Interviewer: What is the target?

Designer: A NADAR family protein from Actinomycetes. Its site is a largely helical surface with neighbouring loops, and the binder is a nanobody. Structures and binding effects alike are predicted rather than measured, and could be mistaken.

Interviewer: The target sequence is: MEGEVYPSVEHAYWALSAAEAADRTRIRQAPSAREARERGGRARRRADWPRLRLAVMAALLRAKFTQHPALAEVLVSTGEAPISYTGAAESPFWRDAPGGAGRNWTGRLLEVVRAELLLRRSGPVPP

The starting nanobody, numbered sequentially rather than by an antibody scheme, is: QVQLQESGGGLVQPGGSLRLSCAASGDISNIYVVGWYRQAPGHQRELVAVKLSDGRTRYTESVKGRFTISRDNARKMVYLQMNSLKPEDTAVYYCNAHDRDSVFGLGDIYNYWGQGTQVTVSS

This is the structural model for those sequences.
């Protein structure tokens, strides 16, 4: 899938989480990632979603950085720095929170994808 | 919104040089990474060069030492200086830009592309 890159990670995440095909369609048709998240939040969830969501997000982030090499270069450029995700999220499972209250799985997965990109590269290390 | 327009392509002999320009218009304040891609006939589009917000640059192996990406923020320009051109460099060259939230966010990816400029290296 080429980079105009509709749907966003939010679109894909929420559509894949929805139990009903009609909801998946409404989520994918959302005009923005914010609207996709809002529509997704109202949809009935797959019963097995809590067991799947981490693996799904990992796959979506890998796909994003495969589809967008320039974004991959930015991600790699962060070296070994911890990545904290503080954006919109359904729960502290995905994001960091004040006082260290979040589990930050989005940031942790970005660190994993960063490491995987570095492993597959043999070029010069950025200064 | 950001709009990008490439120029400077053309026909050149092997060993020659060209400078591609990419003019940006609109609100470029959030542009975090700029790059040049190319697409040769029968091939997928490939990344050639990027310039990061901190000034670091990266190049695909086949162009290292020959190509230089630069950015002039005051003039809203991105350049690709191409020296020692080879027939293998023949392609349509595209300017590309992303904002910071596109990298680390889960939301919409603001993925700005120009229309492309043809570079032909032929004896």
């Amino acid at each position: 899938m080429e980079g105009e890159v509709y749907p966003s990670v939010e679109h894909a995440y929420w559509a894949l989480s929805a139990a009903e095909a009609a909801d998946r369609t409404r989520i994918r048709q959302a005009p923005s990632a914010r609207e996709a998240r809002e529509r997704g939040g109202r949809a009935r969830r797959r019963a097995d979603w809590p067991r799947l969501r981490l693996a799904v997000m990992a796959a979506l982030l890998r796909a994003k950085f495969t589809q967008h090499p320039a974004l991959a270069e930015v991600l790699v450029s962060t070296g070994e720095a911890p990545i904290s995700y503080t954006g919109a999220a359904e729960s502290p499972f995905w994001r960091d929170a004040p006082g260290g209250a979040g589990r930050n799985w989005t940031g942790r997965l970005l660190e994993v994808v960063r490491a995987e990109l570095l492993l597959r590269r043999s070029g010069p290390v950025p200064p | 919104q950001v709009q990008l327009q490439e120029s400077g392509g053309g026909l050149v002999q092997p060993g020659g040089s060209l400078r591609l320009s990419c003019a940006a218009s609109g609100d470029i304040s959030n542009i975090y990474v700029v790059g040049w891609y190319r697409q040769a006939p029968g091939h997928q589009r490939e990344l050639v060069a990027v310039k990061l917000s901190d000034g670091r640059t990266r190049y695909t192996e086949s162009v290292k030492g020959r190509f230089t990406i630069s950015r002039d923020n005051a003039r809203k320009m991105v350049y690709l200086q191409m020296n020692s051109l080879k027939p293998e460099d023949t392609a349509v060259y595209y300017c590309n830009a992303h904002d910071r939230d596109s990298v680390f966010g889960l939301g919409d990816i603001y993925n700005y592309w120009g229309q492309g400029t043809q570079v032909t290296v032929s004896s």

Does it bind better with N30S and H98Y?

Designer: Yes, predicted binding improves, and this becomes the template, the design that further mutations build on. In CDR3, His98 rests against the target's Leu71; the larger Tyr98 also reaches Ala70 and hydrogen-bonds to His68. That may explain the gain, though N30S, in CDR1 and without lasting contact either way, could contribute.

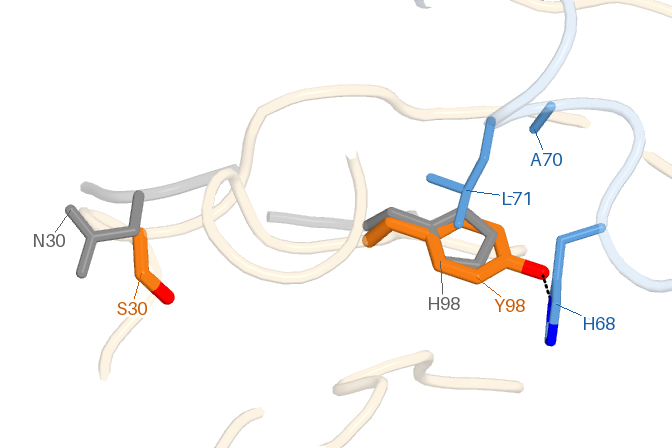
H98Y and N30S, with target His68, Ala70 and Leu71; old side chains are gray, new ones orange and target residues blue. The close-ups each come from a single predicted structure, whose polar contacts are dashed; the text goes by what most predictions agree on, which may be fewer bonds.

Interviewer: Is complex formation favoured or disfavoured by R58Y?

Designer: Disfavoured, in the prediction. Arg58 in CDR2 forms a salt bridge with the target's Glu73. Tyrosine still touches Glu73 but has no charge, which probably costs more than relieving repulsion from target Arg121 saves.

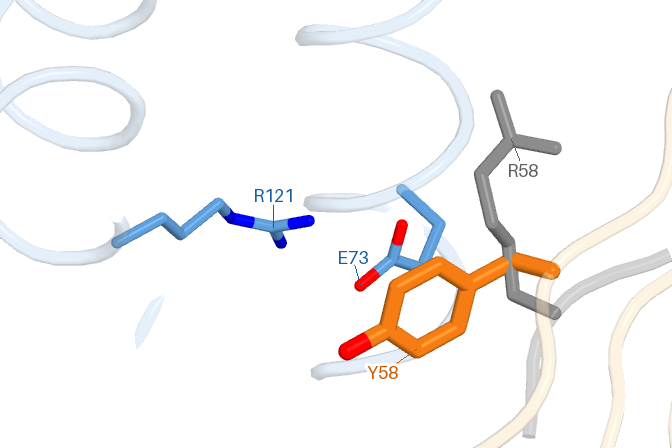
R58Y beside target Glu73 and Arg121.

Interviewer: Do R58Y and I109R together damage binding?

Designer: They do; predicted binding suffers badly. Tyr58 only grazes the target's Glu73, and Arg109 in CDR3 loses isoleucine's packing against target Lys64 and His68. The drop exceeds that with R58Y alone, implicating I109R, perhaps because it brings positive charge near a lysine.

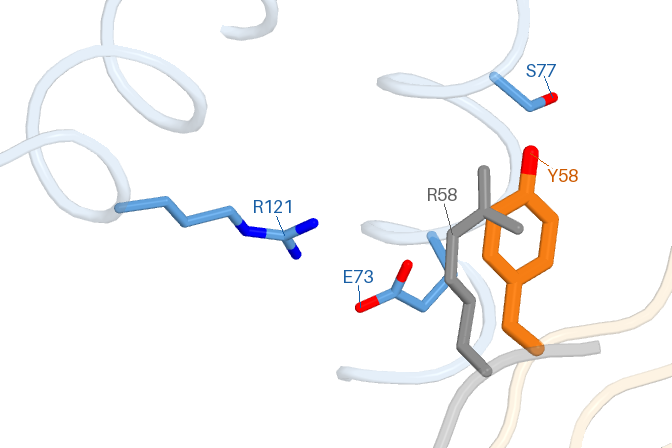
R58Y with target Glu73, Ser77 and Arg121.

Interviewer: Do V50A and D108H leave binding unchanged?

Designer: No, computed binding goes down. The smaller Ala50 in CDR2 loses the target's Ala70 and Glu73. In CDR3, Asp108 touches target Ser32 and hydrogen-bonds to the Ala33 backbone, whereas histidine lies against Pro7. Either mutation could be responsible.

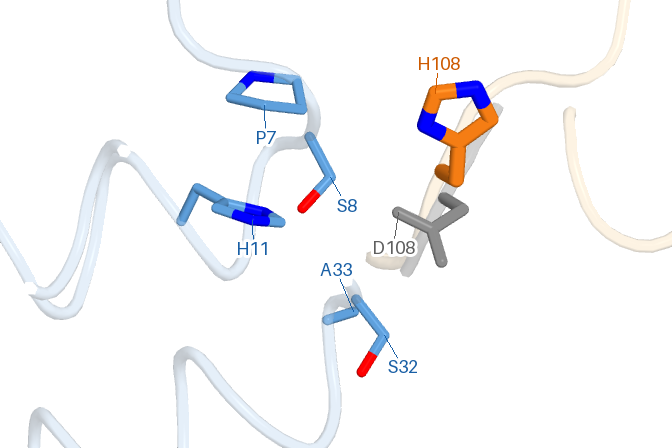
D108H near target Pro7, Ser32 and Ala33.

Interviewer: Which binds more strongly, the template or a design with R56S and D108P?

Designer: The template is predicted to be stronger. Shortening Arg56 in CDR2 removes its hydrogen bond to the target's Ser77 backbone, while Pro108 trades target Ser32 and Ala33 for Ser8. Their effects can't be separated.

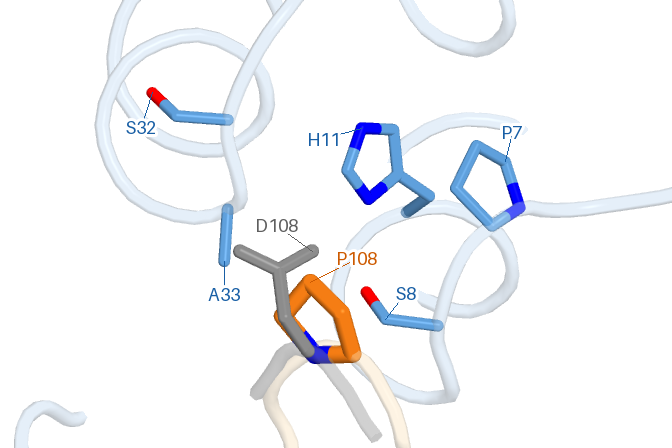
D108P near target Ser8, Ser32 and Ala33.

Interviewer: Does the nanobody bind better with F104L and D108S?

Designer: No, modelled binding is far worse. Phe104 in CDR3 nestles against the target's Val74, Leu75 and Thr78, while leucine makes only glancing contacts, possibly underfilling that space. Ser108 also loses the hydrogen bond to target Ala33.

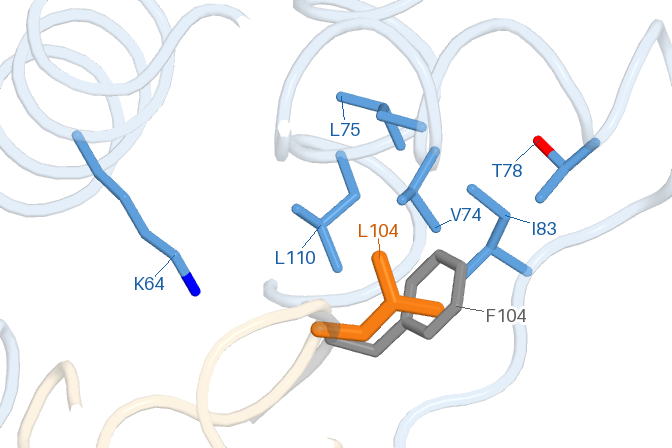
F104L among target Val74, Leu75 and Thr78.

Interviewer: Do Y98R and I109V favour or disfavour the complex?

Designer: They strongly disfavour it in the prediction. The template's Tyr98 and Ile109 both touch target His68, but this design can't be placed reliably, so there are no new contacts to explain the result.

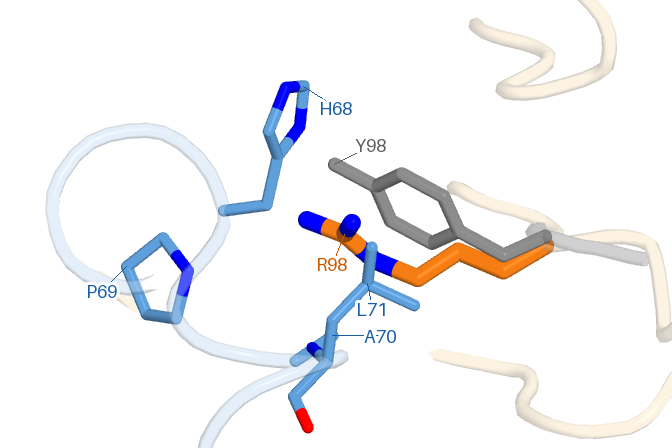
Y98R laid onto the template's pose, with target His68, Ala70 and Leu71.

Interviewer: Assess whether D108E damages binding.

Designer: It doesn't; predicted binding is about the same, and the template stays. The longer glutamate preserves the charge, the contact with target Ser32 and the hydrogen bond to Ala33.

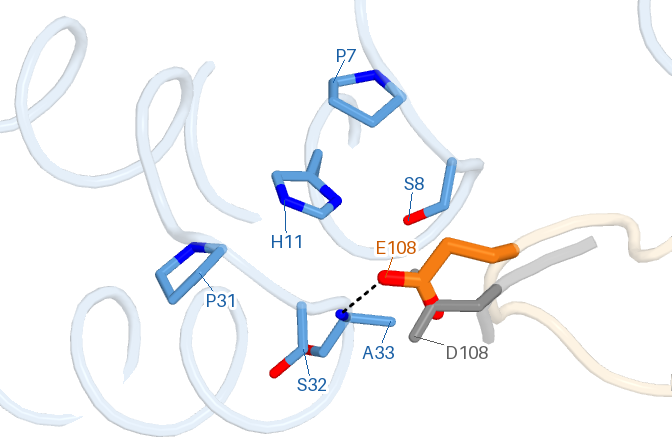
D108E beside target Ser32 and Ala33.

Interviewer: Is binding unchanged with V103W and L106D?

Designer: No, it is expected to fall. In CDR3, Leu106 lies against the target's Val9, Glu10, Met57, Tyr85 and Thr106. Aspartate hydrogen-bonds to Tyr85 but loses Met57 and Thr106 and puts negative charge beside Glu10, probably a poor exchange. The bulky Trp103 may matter too: it swaps target Leu71 for Leu75, and the binder's Phe104 changes partners.

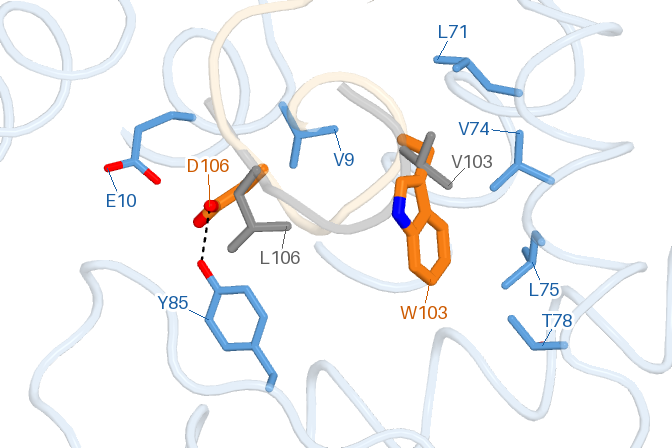
L106D and V103W with target Val9, Glu10, Leu71, Leu75 and Tyr85.

Interviewer: Rank R56Q plus L106H against the template.

Designer: The template has the stronger predicted binding. Gln56 loses the hydrogen bond to target Ser77. His106 keeps most of leucine's packing and adds hydrogen bonds to target Glu10 and Thr106. Those may not repay the cost of burying a polar ring, although R56Q could equally explain the drop.

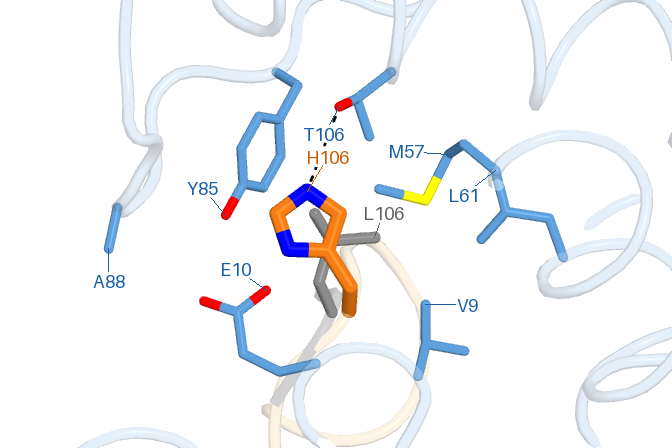
L106H among target Val9, Glu10, Met57, Tyr85 and Thr106.

Interviewer: Is binding better with D108Q?

Designer: No, it is computed to be about the same, so Asp108 stays. Glutamine merely brushes the target around Pro7 and Ala33, without the hydrogen bond. Apparently neither that bond nor the negative charge is essential.

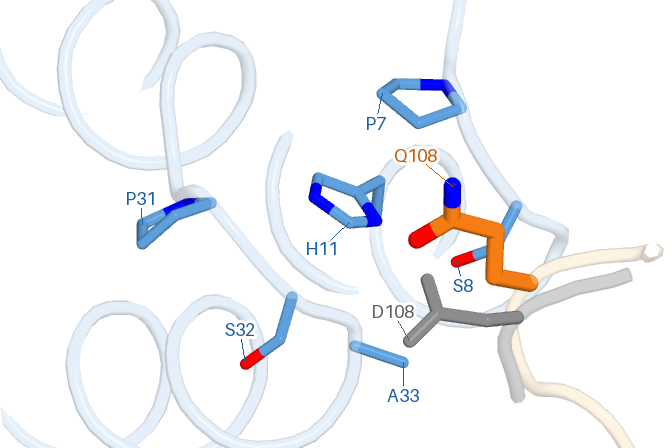
D108Q near target Pro7, Ser8, Pro31 and Ala33.

Interviewer: Is complex formation favoured or disfavoured by N111E?

Designer: Favoured, by prediction, and Glu111 joins the template. Both side chains at this CDR3 position only skim the target's His68, so the contacts don't explain the gain.

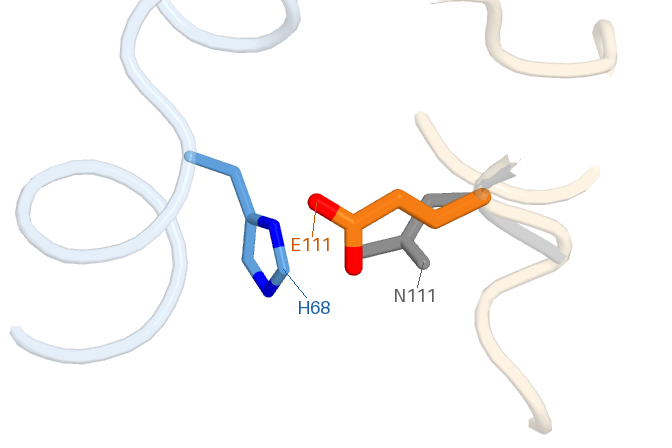
N111E beside target His68.

Interviewer: Do V50L and F104A damage binding?

Designer: They do; modelled binding suffers. Leu50 adds contact with target Ala70, but Ala104 gives up the ring's packing against target Leu75, Thr78 and Ile83. An emptied hydrophobic patch is a plausible cause, though the binder's framework also loses contact with target Pro69.

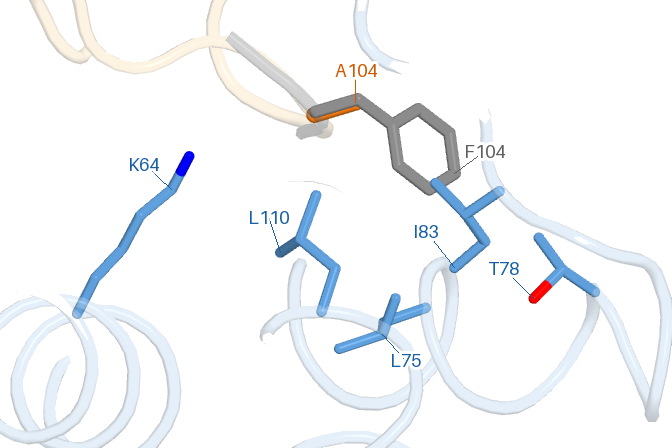
F104A among target Leu75, Thr78 and Ile83.

Interviewer: Do R56T and G107N leave binding unchanged?

Designer: No, predicted binding drops. Thr56 loses the backbone hydrogen bond to target Ser77, while CDR3 position 107 touches the target only lightly either way. Losing arginine's reach or glycine's flexibility could account for it.

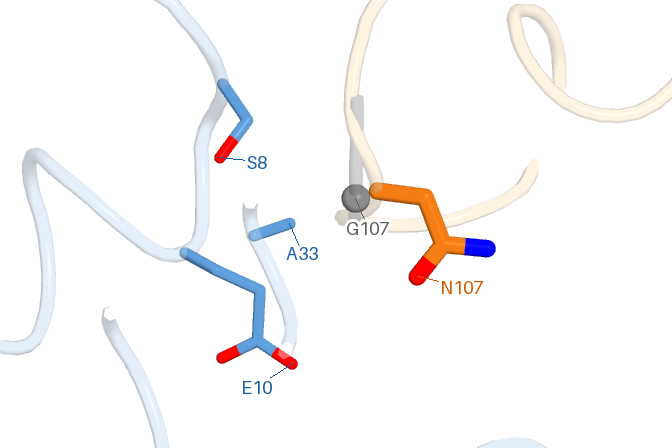
G107N near target Ser8, Glu10 and Ala33.

Interviewer: How does V33L with D108G rank against the template?

Designer: The template is predicted to bind far more strongly. In CDR1, Leu33 keeps valine's contact with target Val74 and adds Ala70 and Leu71, while Gly108 loses its hold on target Ser32 and Ala33. The contacts alone don't explain so large a drop; crowding or a floppier CDR3 might.

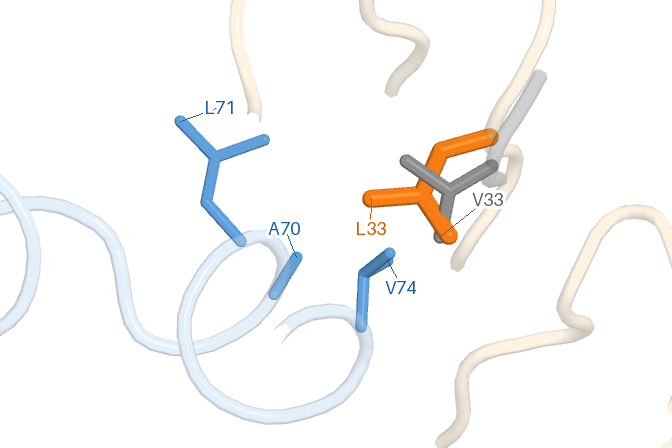
V33L against target Ala70, Leu71 and Val74.

Interviewer: Does the nanobody bind better with L52I and Y98V?

Designer: Yes, computed binding is better, and both enter the template. In CDR2, Leu52 touches target Val74, whereas Ile52 meets Ser77 and Thr78. Val98 keeps only target Leu71, giving up Ala70 and the His68 hydrogen bond. The binder's Arg56 now bonds to the target's Thr78 backbone, and framework Tyr37 and Leu47 change partners, so the pair may help by reseating the nanobody.

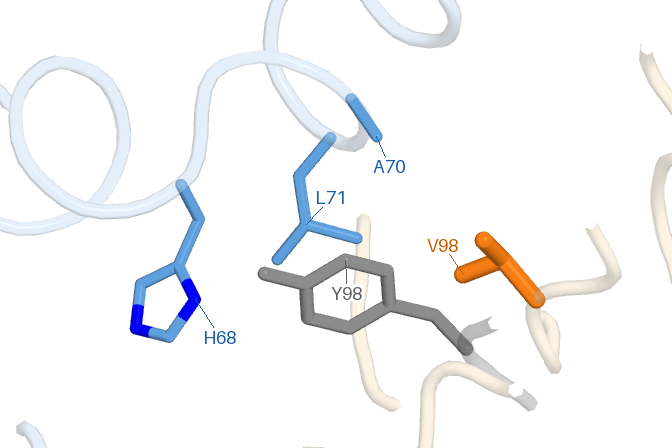
Y98V beside target His68, Ala70 and Leu71.

Interviewer: Do R58Y and D108N favour or disfavour the complex?

Designer: They are predicted to disfavour it strongly. In this template, Arg58 salt-bridges to target Glu73, hydrogen-bonds to its backbone and to Ser77, and touches Val76. Tyrosine simply leans on Glu73, a likely loss. Asn108 retains the bond to target Ala33 but loses its packing.

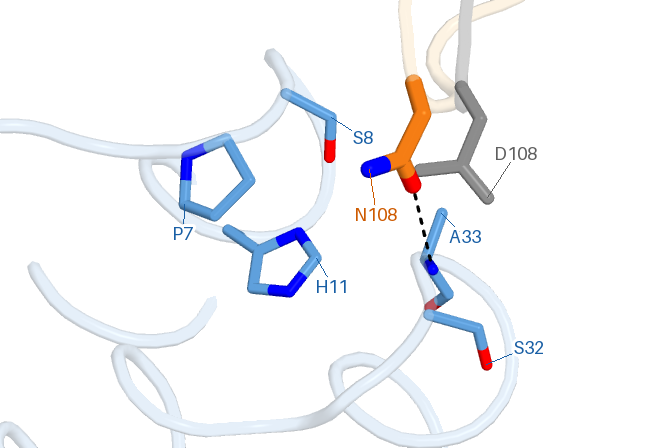
D108N near target Ser32 and Ala33.

Interviewer: Assess whether R58Y with D108Y damages binding.

Designer: It does; expected binding falls steeply. Tyr58 loses arginine's polar network, and Tyr108 exchanges the bond to target Ala33 for contact with Pro7 and His11. Both may contribute.

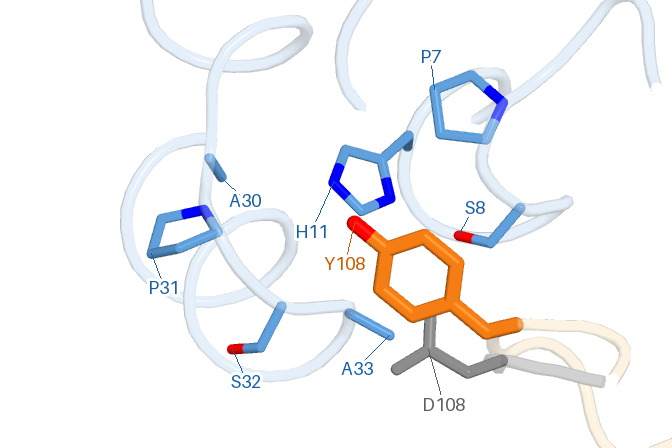
D108Y near target Pro7, His11, Ser32 and Ala33.

Interviewer: Which design is best overall?

Designer: The one carrying N30S, L52I, H98V and N111E. Its predicted binding is far better than the starting nanobody's, with a confidently modelled interface. Its sequence is: QVQLQESGGGLVQPGGSLRLSCAASGDISSIYVVGWYRQAPGHQRELVAVKISDGRTRYTESVKGRFTISRDNARKMVYLQMNSLKPEDTAVYYCNAVDRDSVFGLGDIYEYWGQGTQVTVSS

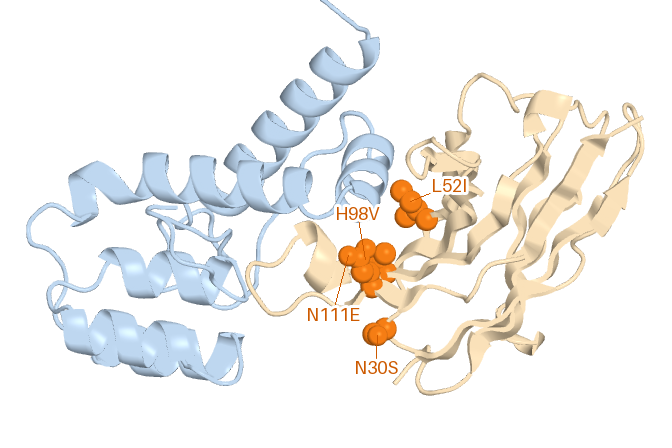
The final complex, with the target pale blue, the binder pale orange and side chains that differ from the start as orange spheres.

Interviewer: What does this target want from a binder?

Designer: The predictions favour a hydrophobic CDR3, with Phe104 against target Leu75, Thr78 and Ile83, Leu106 against target Val9, Met57 and Tyr85, and Ile109 against target Lys64 and His68. The loop's backbone hydrogen-bonds to the target's Val9, Glu10 and Lys64. In CDR2, they favour long, positive side chains: Arg58 pairing with target Glu73, and Arg56 reaching the target's backbone. They also favour the binder's Glu111, and Ile52 together with Val98, while position 108 tolerates glutamate or glutamine.

They argue against tyrosine at binder position 58. Less certainly, since these mutations come in pairs, they also discourage shortening Arg56, shrinking Phe104, making 106 polar or putting arginine at 109.